User: How can a small helical binder grip a site where greasy side chains lie among exposed loop backbone and polar groups? The target is ATG12, a ubiquitin-like protein from Caenorhabditis.

Target sequence: MTLPKSTKATPKIPTKTVTLRLKSTTTEIIIRNKEYEVKETDTVAMFLKRIHKEYSLKSDQSLFMYIDGSFSPALDVTFETLAKNYAVRTTGKDIIEFLCNLTPSKG

Starting minibinder: VSILELFKKLKKNNRTALKQAANYVIYELEDLVRRHHHDHHSRRIAEFEIRLVRRYFRRKIKKGKITISKLRFIFEQSRKSIRYLLHQ

Computed backbone of the complex, before any changes:
């Protein structure tokens, strides 16, 4: 007589995400999607690459993001680090607000 | 006195210590911009960020909502982003 266990799956721990809320100070680019989800392990550089592709930004354009309307974070910083310092937690969700500005790059 | 030595000395989070640290951070960021080559576009962007940081420090110090540790964190982030912008 055998009584097999019905579940043998090892549960995966889901990667925690951070919600980025973007606001624009200029009209050169319209931020069509105001909220983005990123993994805590993602860096600012990785997110900027995603945005460059999503909005088809030209090589002479740069998106600048100012956390809480104050400073531009380093490209190599993770969203885990930023969330610990700047997130507003709502309903178990970490939210970071960015002020965004699009400017041409130096040629 | 270096900015790192200043942060070591200013371990207290009283308003005087916070204002002193904030002034030194702003001075260091402005000095970084002054030392770069003459790219007017990148300079204007860096100066805009420094104005945002200065306003933020003043606001948070007034409200008692910032620590020496957070001032240091903001300095380190801002310095890196400005250096990248100026290609230093």
């Amino acid at each position: 007589m055998t009584l097999p266990k019905s579940t043998k799956a090892t549960p995966k721990i889901p990667t925690k995400t951070v919600t980025l809320r973007l606001k624009s100070t200029t009209t050169e680019i319209i931020i069509r999607n105001k909220e983005y989800e990123v993994k805590e392990t993602d860096t600012v550089a990785m997110f900027l690459k995603r945005i460059h592709k999503e909005y088809s930004l030209k090589s002479d354009q740069s998106l600048f993001m100012y956390i809480d309307g104050s400073f531009s974070p380093a490209l190599d910083v993770t969203f885990e680090t930023l969330a610990k310092n700047y997130a507003v937690r709502t309903t178990g969700k970490d939210i970071i607000e960015f002020l965004c500005n699009l400017t041409p790059s130096k040629g | 006195v270096s900015i790192l030595e200043l942060f070591k000395k200013l371990k207290k989070n009283n308003r005087t210590a916070l204002k002193q640290a904030a002034n030194y951070v702003i001075y260091e960021l402005e000095d970084l911009v002054r030392r770069h080559h003459h790219d007017h576009h990148s300079r204007r962007i860096a100066e805009f960020e420094i104005r945002l940081v200065r306003r933020y420090f003043r606001r948070k110090i007034k409200k008692g909502k910032i620590t020496i540790s957070k001032l240091r964190f903001i300095f380190e982030q801002s310095r890196k982003s400005i250096r990248y912008l100026l290609h230093q």

Advisor: It has to cover the nonpolar surface without stranding polar groups. Binder helix 3 lies against target F64, Y66 and S70, while helix 4 meets the loop from F71 to V77 and a helix ending near Y86. All structures and binding effects here are model predictions, not experimental findings.

User: Is H41Y+I45F+L52F a downgrade from the start?

Advisor: Yes, a large predicted downgrade, with no reliable bound pose. Binder H41 normally hydrogen-bonds to the target's P104 backbone, I45 touches F64, and L52 rests on Y66 and S70. Larger rings may crowd helix 3 off the surface, but no mutation can be singled out.

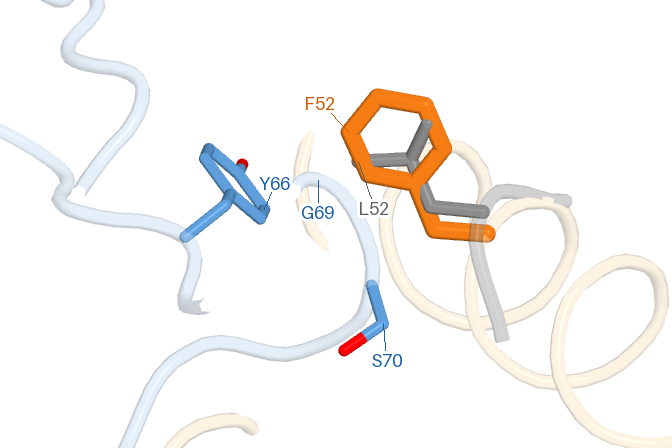
L52F near target Y66, G69 and S70, with the old side chain gray, the new orange and target residues blue. Here and below, any dashes link polar atoms that lie close in one sampled model; a bond that most other predictions lack is treated as absent in the text.

User: Does H36M leave binding unchanged?

Advisor: Yes, roughly, in the model. Neither side chain at this loop position holds onto the target. Binder E49 and S81 lose hydrogen bonds to the target's S72 backbone, at no apparent cost.

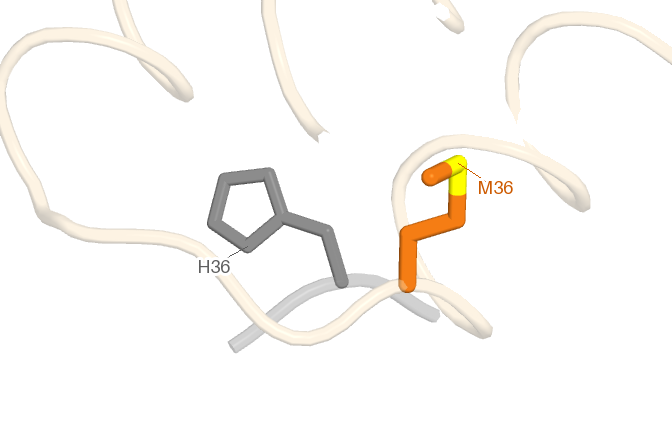
H36M, with no target residue close enough to draw.

User: Should I prioritize D39S+H41N+Q77F?

Advisor: No, predicted binding falls sharply, and no dependable pose emerges. Serine cannot keep binder D39's salt bridge to target K106, and phenylalanine cannot make binder Q77's hydrogen bond to the A74 backbone. Either could matter, as could changing H41.

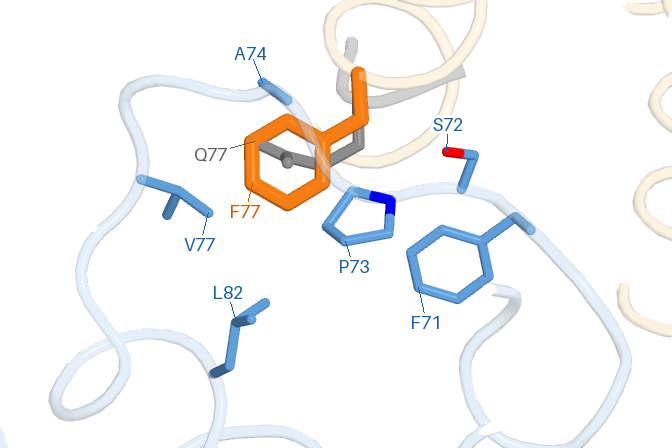
Q77F beside target F71, A74 and V77.

User: Does Y56H make a better binder?

Advisor: Yes, the model favors it, and it becomes the current lead. Both rings sit against target S70 from helix 3. Binder S81 now hydrogen-bonds to S72's side chain instead of its backbone, and E49 lets go of S72. The smaller ring may fit this polar spot better, though the contacts leave the reason open.

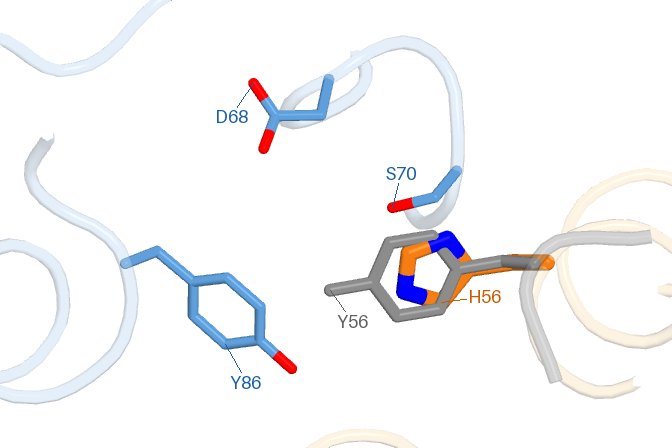
Y56H near target D68, S70 and Y86.

User: Is I74T a downgrade from the current lead?

Advisor: Yes, a predicted downgrade. Isoleucine on helix 4 packs against target F71 and Y86. Threonine keeps F71 and hydrogen-bonds to Y86, while binder H56 gains a bond to S70. In this background, those bonds apparently fail to repay the lost nonpolar packing.

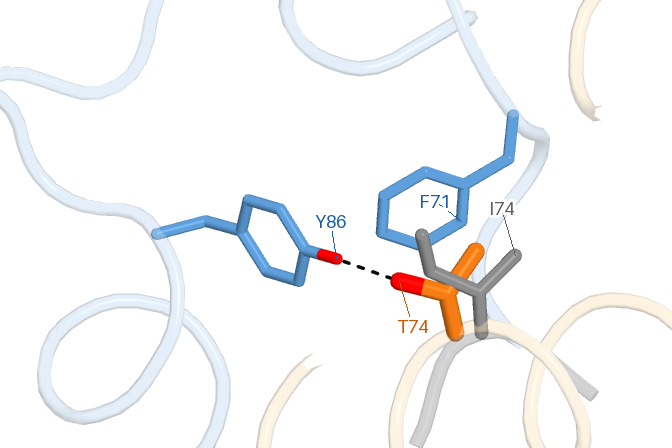
I74T beside target F71 and Y86.

User: Does N14S leave binding unchanged?

Advisor: Yes, essentially, as computed. This loop position has no lasting target contact with either residue.

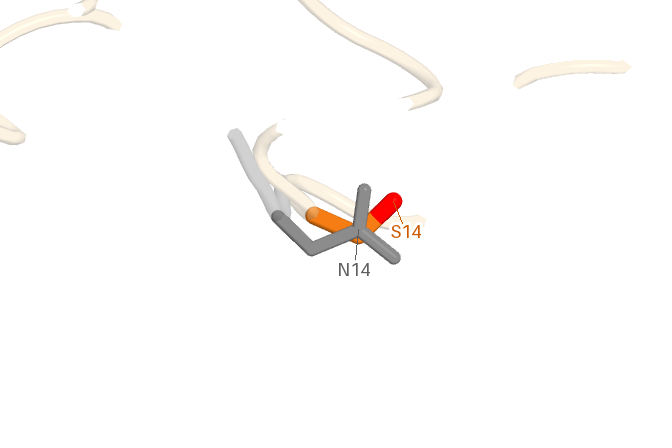
N14S, with no target residue in range.

User: Should I prioritize E49M+I74T+L85V?

Advisor: Yes, predicted binding rises, making this the current lead. Binder E49 touches only target Y66, whereas methionine reaches F64 too. V85 settles against F64, which leucine only grazes, and binder S81 bonds to the S72 and P73 backbone. T74 again bonds to Y86. Since I74T alone is unfavorable, better nonpolar coverage from one or both companions probably supplies the gain.

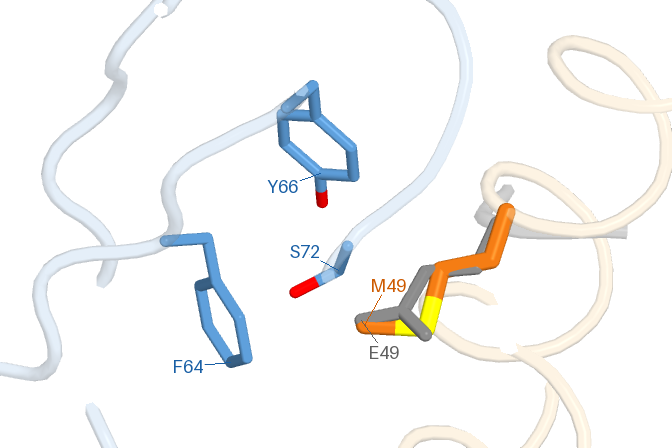
E49M near target F64, Y66 and S72.

User: Does K8R+I68L make a better binder?

Advisor: No, it is predicted to be no different. These conservative swaps in helices 1 and 4 do not engage the target. Binder F73 loses contact with target F71 without evident penalty.

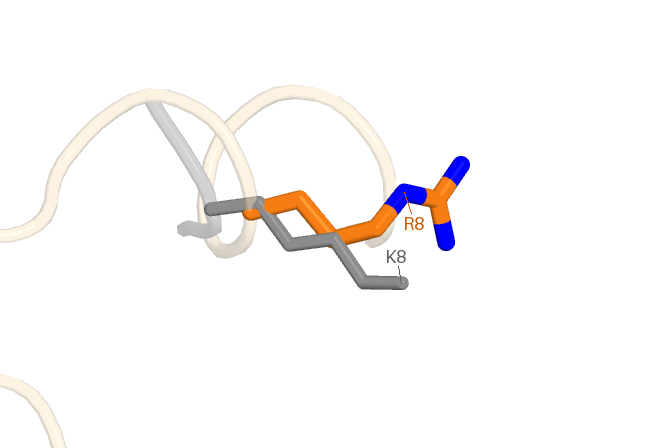
K8R, with no target residue nearby.

User: Is R59K a downgrade?

Advisor: No, the model sees a lateral move. The positive charge on helix 3 stays, and neither residue has a steady target partner.

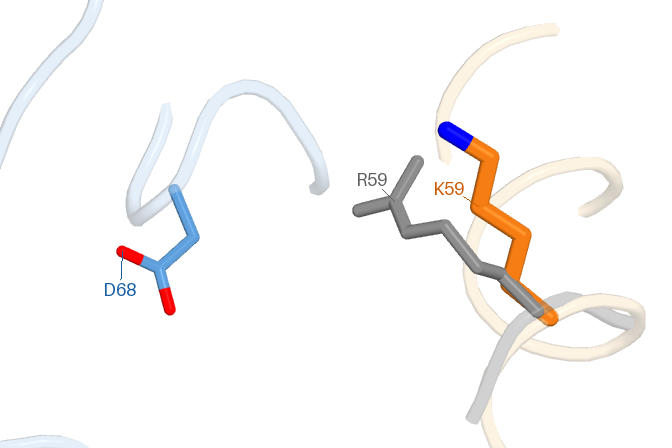
R59K near target D68.

User: Does L52D+F73H leave binding unchanged?

Advisor: No, predicted binding drops steeply, leaving no trustworthy pose. Binder L52 covers target Y66 and S70, while F73 lies across F71, T81, L82, N85 and Y86. A charge and a polar ring are probably costly to bury there, though their effects cannot be separated.

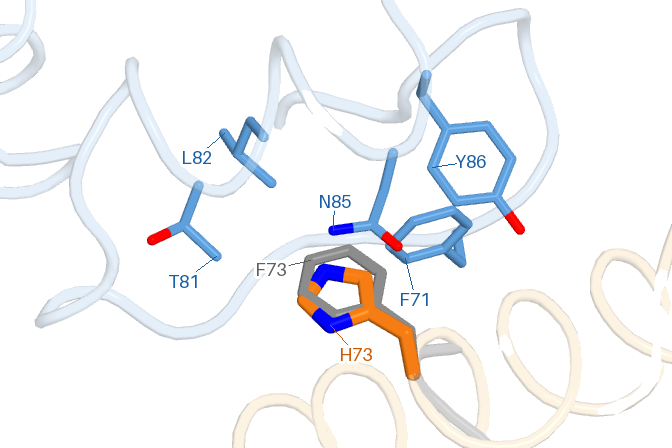
F73H, laid onto the earlier design's pose, beside target F71, L82 and Y86.

User: Should I prioritize A17T?

Advisor: There is no particular reason to, as computed binding holds level. This helix 2 position stays off the target. Binder V53 loses its packing on target F71, and S81 its bond to P73, with little consequence.

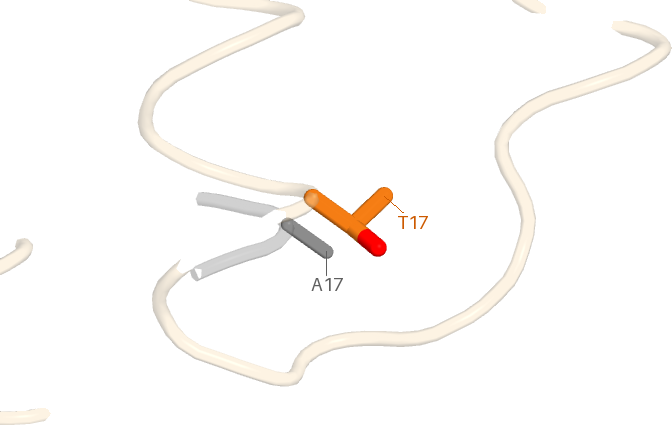
A17T, with no target residue close enough to show.

User: Does V25S+R79F make a better binder?

Advisor: Yes, it is predicted to, and it becomes the current lead. Neither position, in helices 2 and 4, steadily touches the target before or after. Binder H56 gains a hydrogen bond to target S70 and K70 packs against Y86, while M49 leaves F64, F73 leaves F71 and S81 releases P73. The helices may settle differently, but the contacts give no clear explanation.

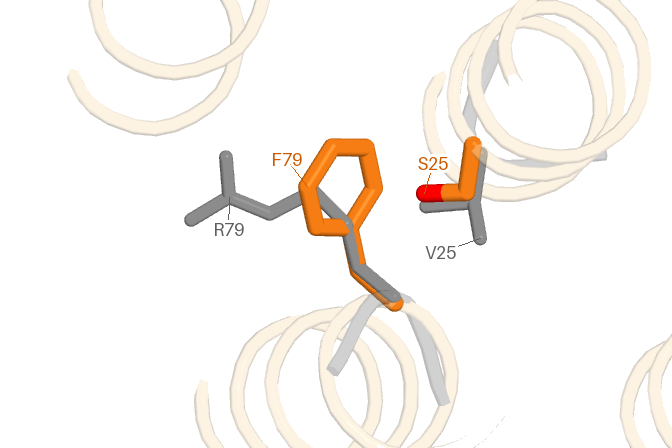
V25S+R79F, with no target residue in range.

User: Is H56P+T74N a downgrade?

Advisor: Yes, a severe one in the model, which cannot place the binder reliably. In the current lead, H56 packs against and hydrogen-bonds to target S70 and Y86, and T74 touches F71 and bonds to Y86. Proline removes the ring and may distort helix 3, while asparagine lacks threonine's methyl group. Either could be responsible.

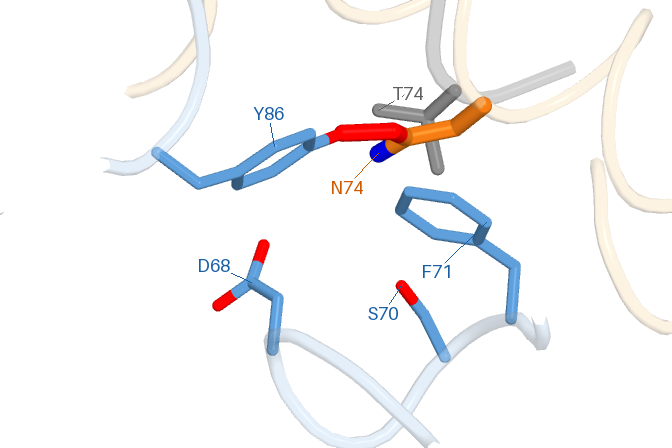
T74N near target S70, F71 and Y86.

User: Does H41N+Q88P leave binding unchanged?

Advisor: Yes, by prediction, more or less. Asparagine gives up histidine's packing on target K106 but keeps the P104 backbone bond, and binder I45 picks up T103. Position 88, at the binder's tip, stays unengaged. This suggests H41N is not the main problem in round 3, although the background differs.

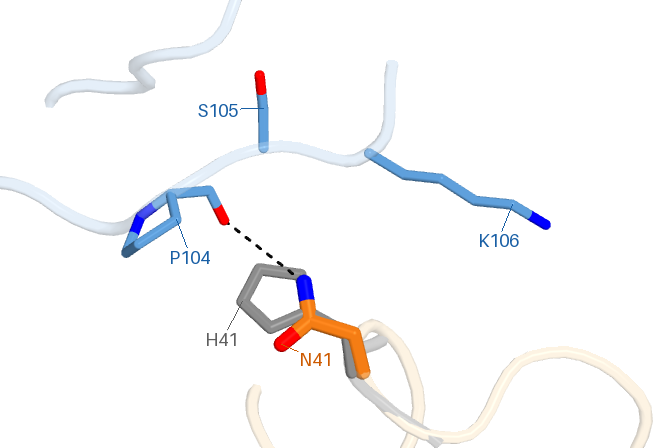
H41N near target P104, S105 and K106.

User: Should I prioritize F73R+T74M+Q77W?

Advisor: No, predicted binding falls far, with no credible pose. Arginine brings charge where binder F73 covers target L82 and Y86. Methionine forfeits T74's bond to Y86, and tryptophan adds bulk where Q77 fits against F71 and V77 and bonds to A74. All are plausible causes.

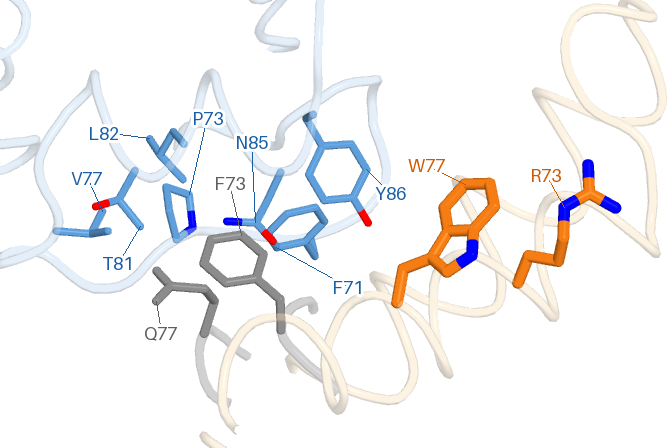
Q77W and F73R, laid onto the earlier design's pose, near target F71, V77, L82 and Y86.

User: Does F48L+L52F+Y84N make a better binder?

Advisor: No, a much worse one in the model, without a settled pose. Binder F48 and L52 share target Y66, and Y84 covers L75. Two rings disappear while another may crowd position 52. L52F also features in round 1, which makes it suspect without isolating it.

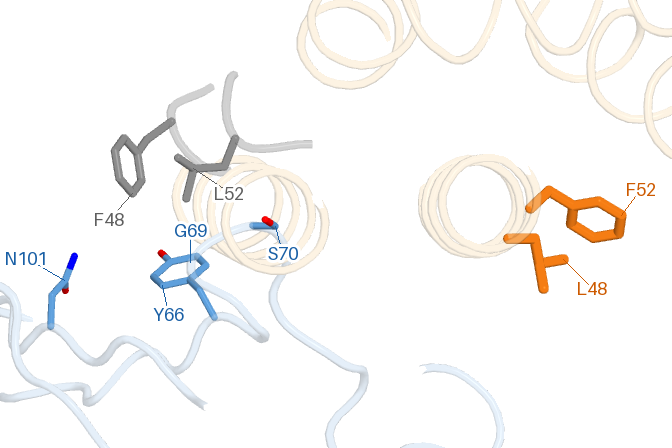
L52F and F48L, laid onto the earlier design's pose, near target Y66, G69, S70 and N101.

User: Is S78N+K80G a downgrade?

Advisor: Yes, a large predicted one, and the pose becomes uncertain. Binder S78 just brushes target F71 and S72, so asparagine may lack room. Glycine removes K80's packing on A74 and could loosen helix 4.

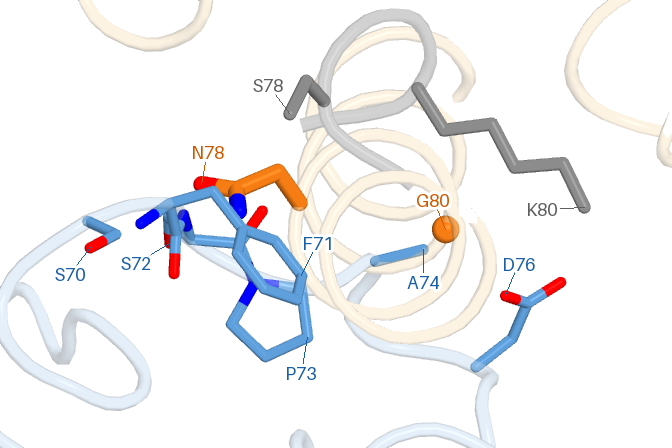
K80G and S78N, laid onto the earlier design's pose, near target F71, S72 and A74.

User: Does H56K leave binding unchanged?

Advisor: No, computed binding plunges and no convincing pose remains. This single mutation implicates position 56 directly. Flexible, charged lysine probably cannot reproduce histidine's compact packing and hydrogen bonds with target S70 and Y86.

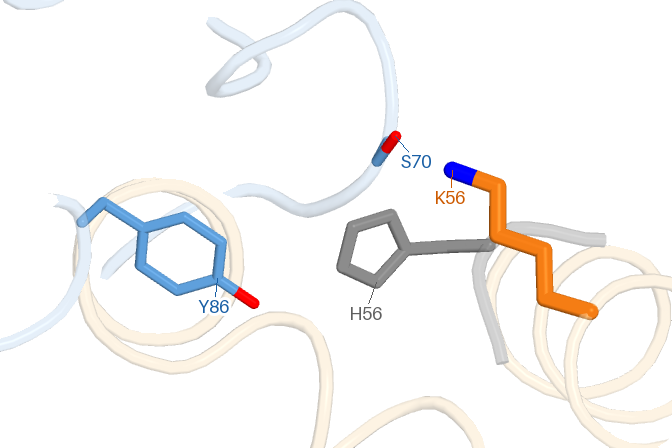
H56K, laid onto the earlier design's pose, beside target S70 and Y86.

User: Which design comes out best?

Advisor: The round 12 design, carrying V25S+E49M+Y56H+I74T+R79F+L85V. It is predicted to bind far better than the start, with a confidently modelled interface.

Final sequence: VSILELFKKLKKNNRTALKQAANYSIYELEDLVRRHHHDHHSRRIAEFMIRLVRRHFRRKIKKGKITISKLRFTFEQSFKSIRYVLHQ

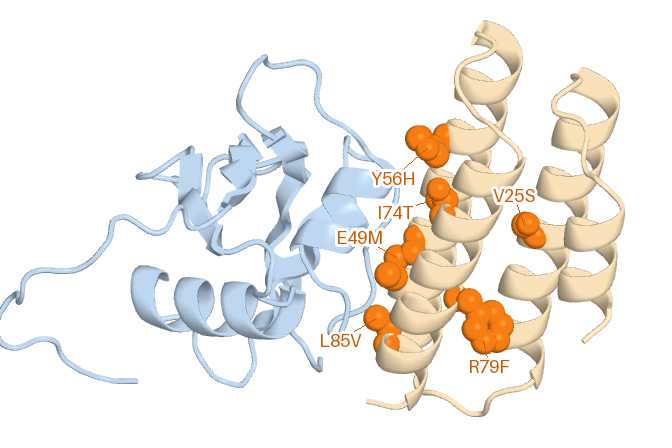
The final complex, with the target pale blue, the binder pale orange and side chains that differ from the start as orange spheres.

User: What does this target want from a binder?

Advisor: The predictions favor nonpolar coverage edged with hydrogen bonds. On binder helix 3, I45, F48, M49, L52 and V53 cover target F64, Y66 and F71. Position 56 has the clearest preference: beside target S70 and Y86, histidine beats tyrosine, and lysine fares very badly. Histidine or asparagine at 41 can bond to target P104.

On binder helix 4, the favored design lays F73 against the target helix, Y84 on L75 and V85 on F64, while polar Q77 and small S81 bond to the target's loop backbone. Threonine at 74 is favored only alongside E49M+L85V.

The predictions argue against charge or bulk at binder 52, polar replacements at 73, large rings at 77, enlarging S78, and proline or glycine within the contacting helices. Those warnings come from combined mutations, so each is tentative. Mutations away from the interface are mostly neutral, with V25S+R79F the unexplained exception.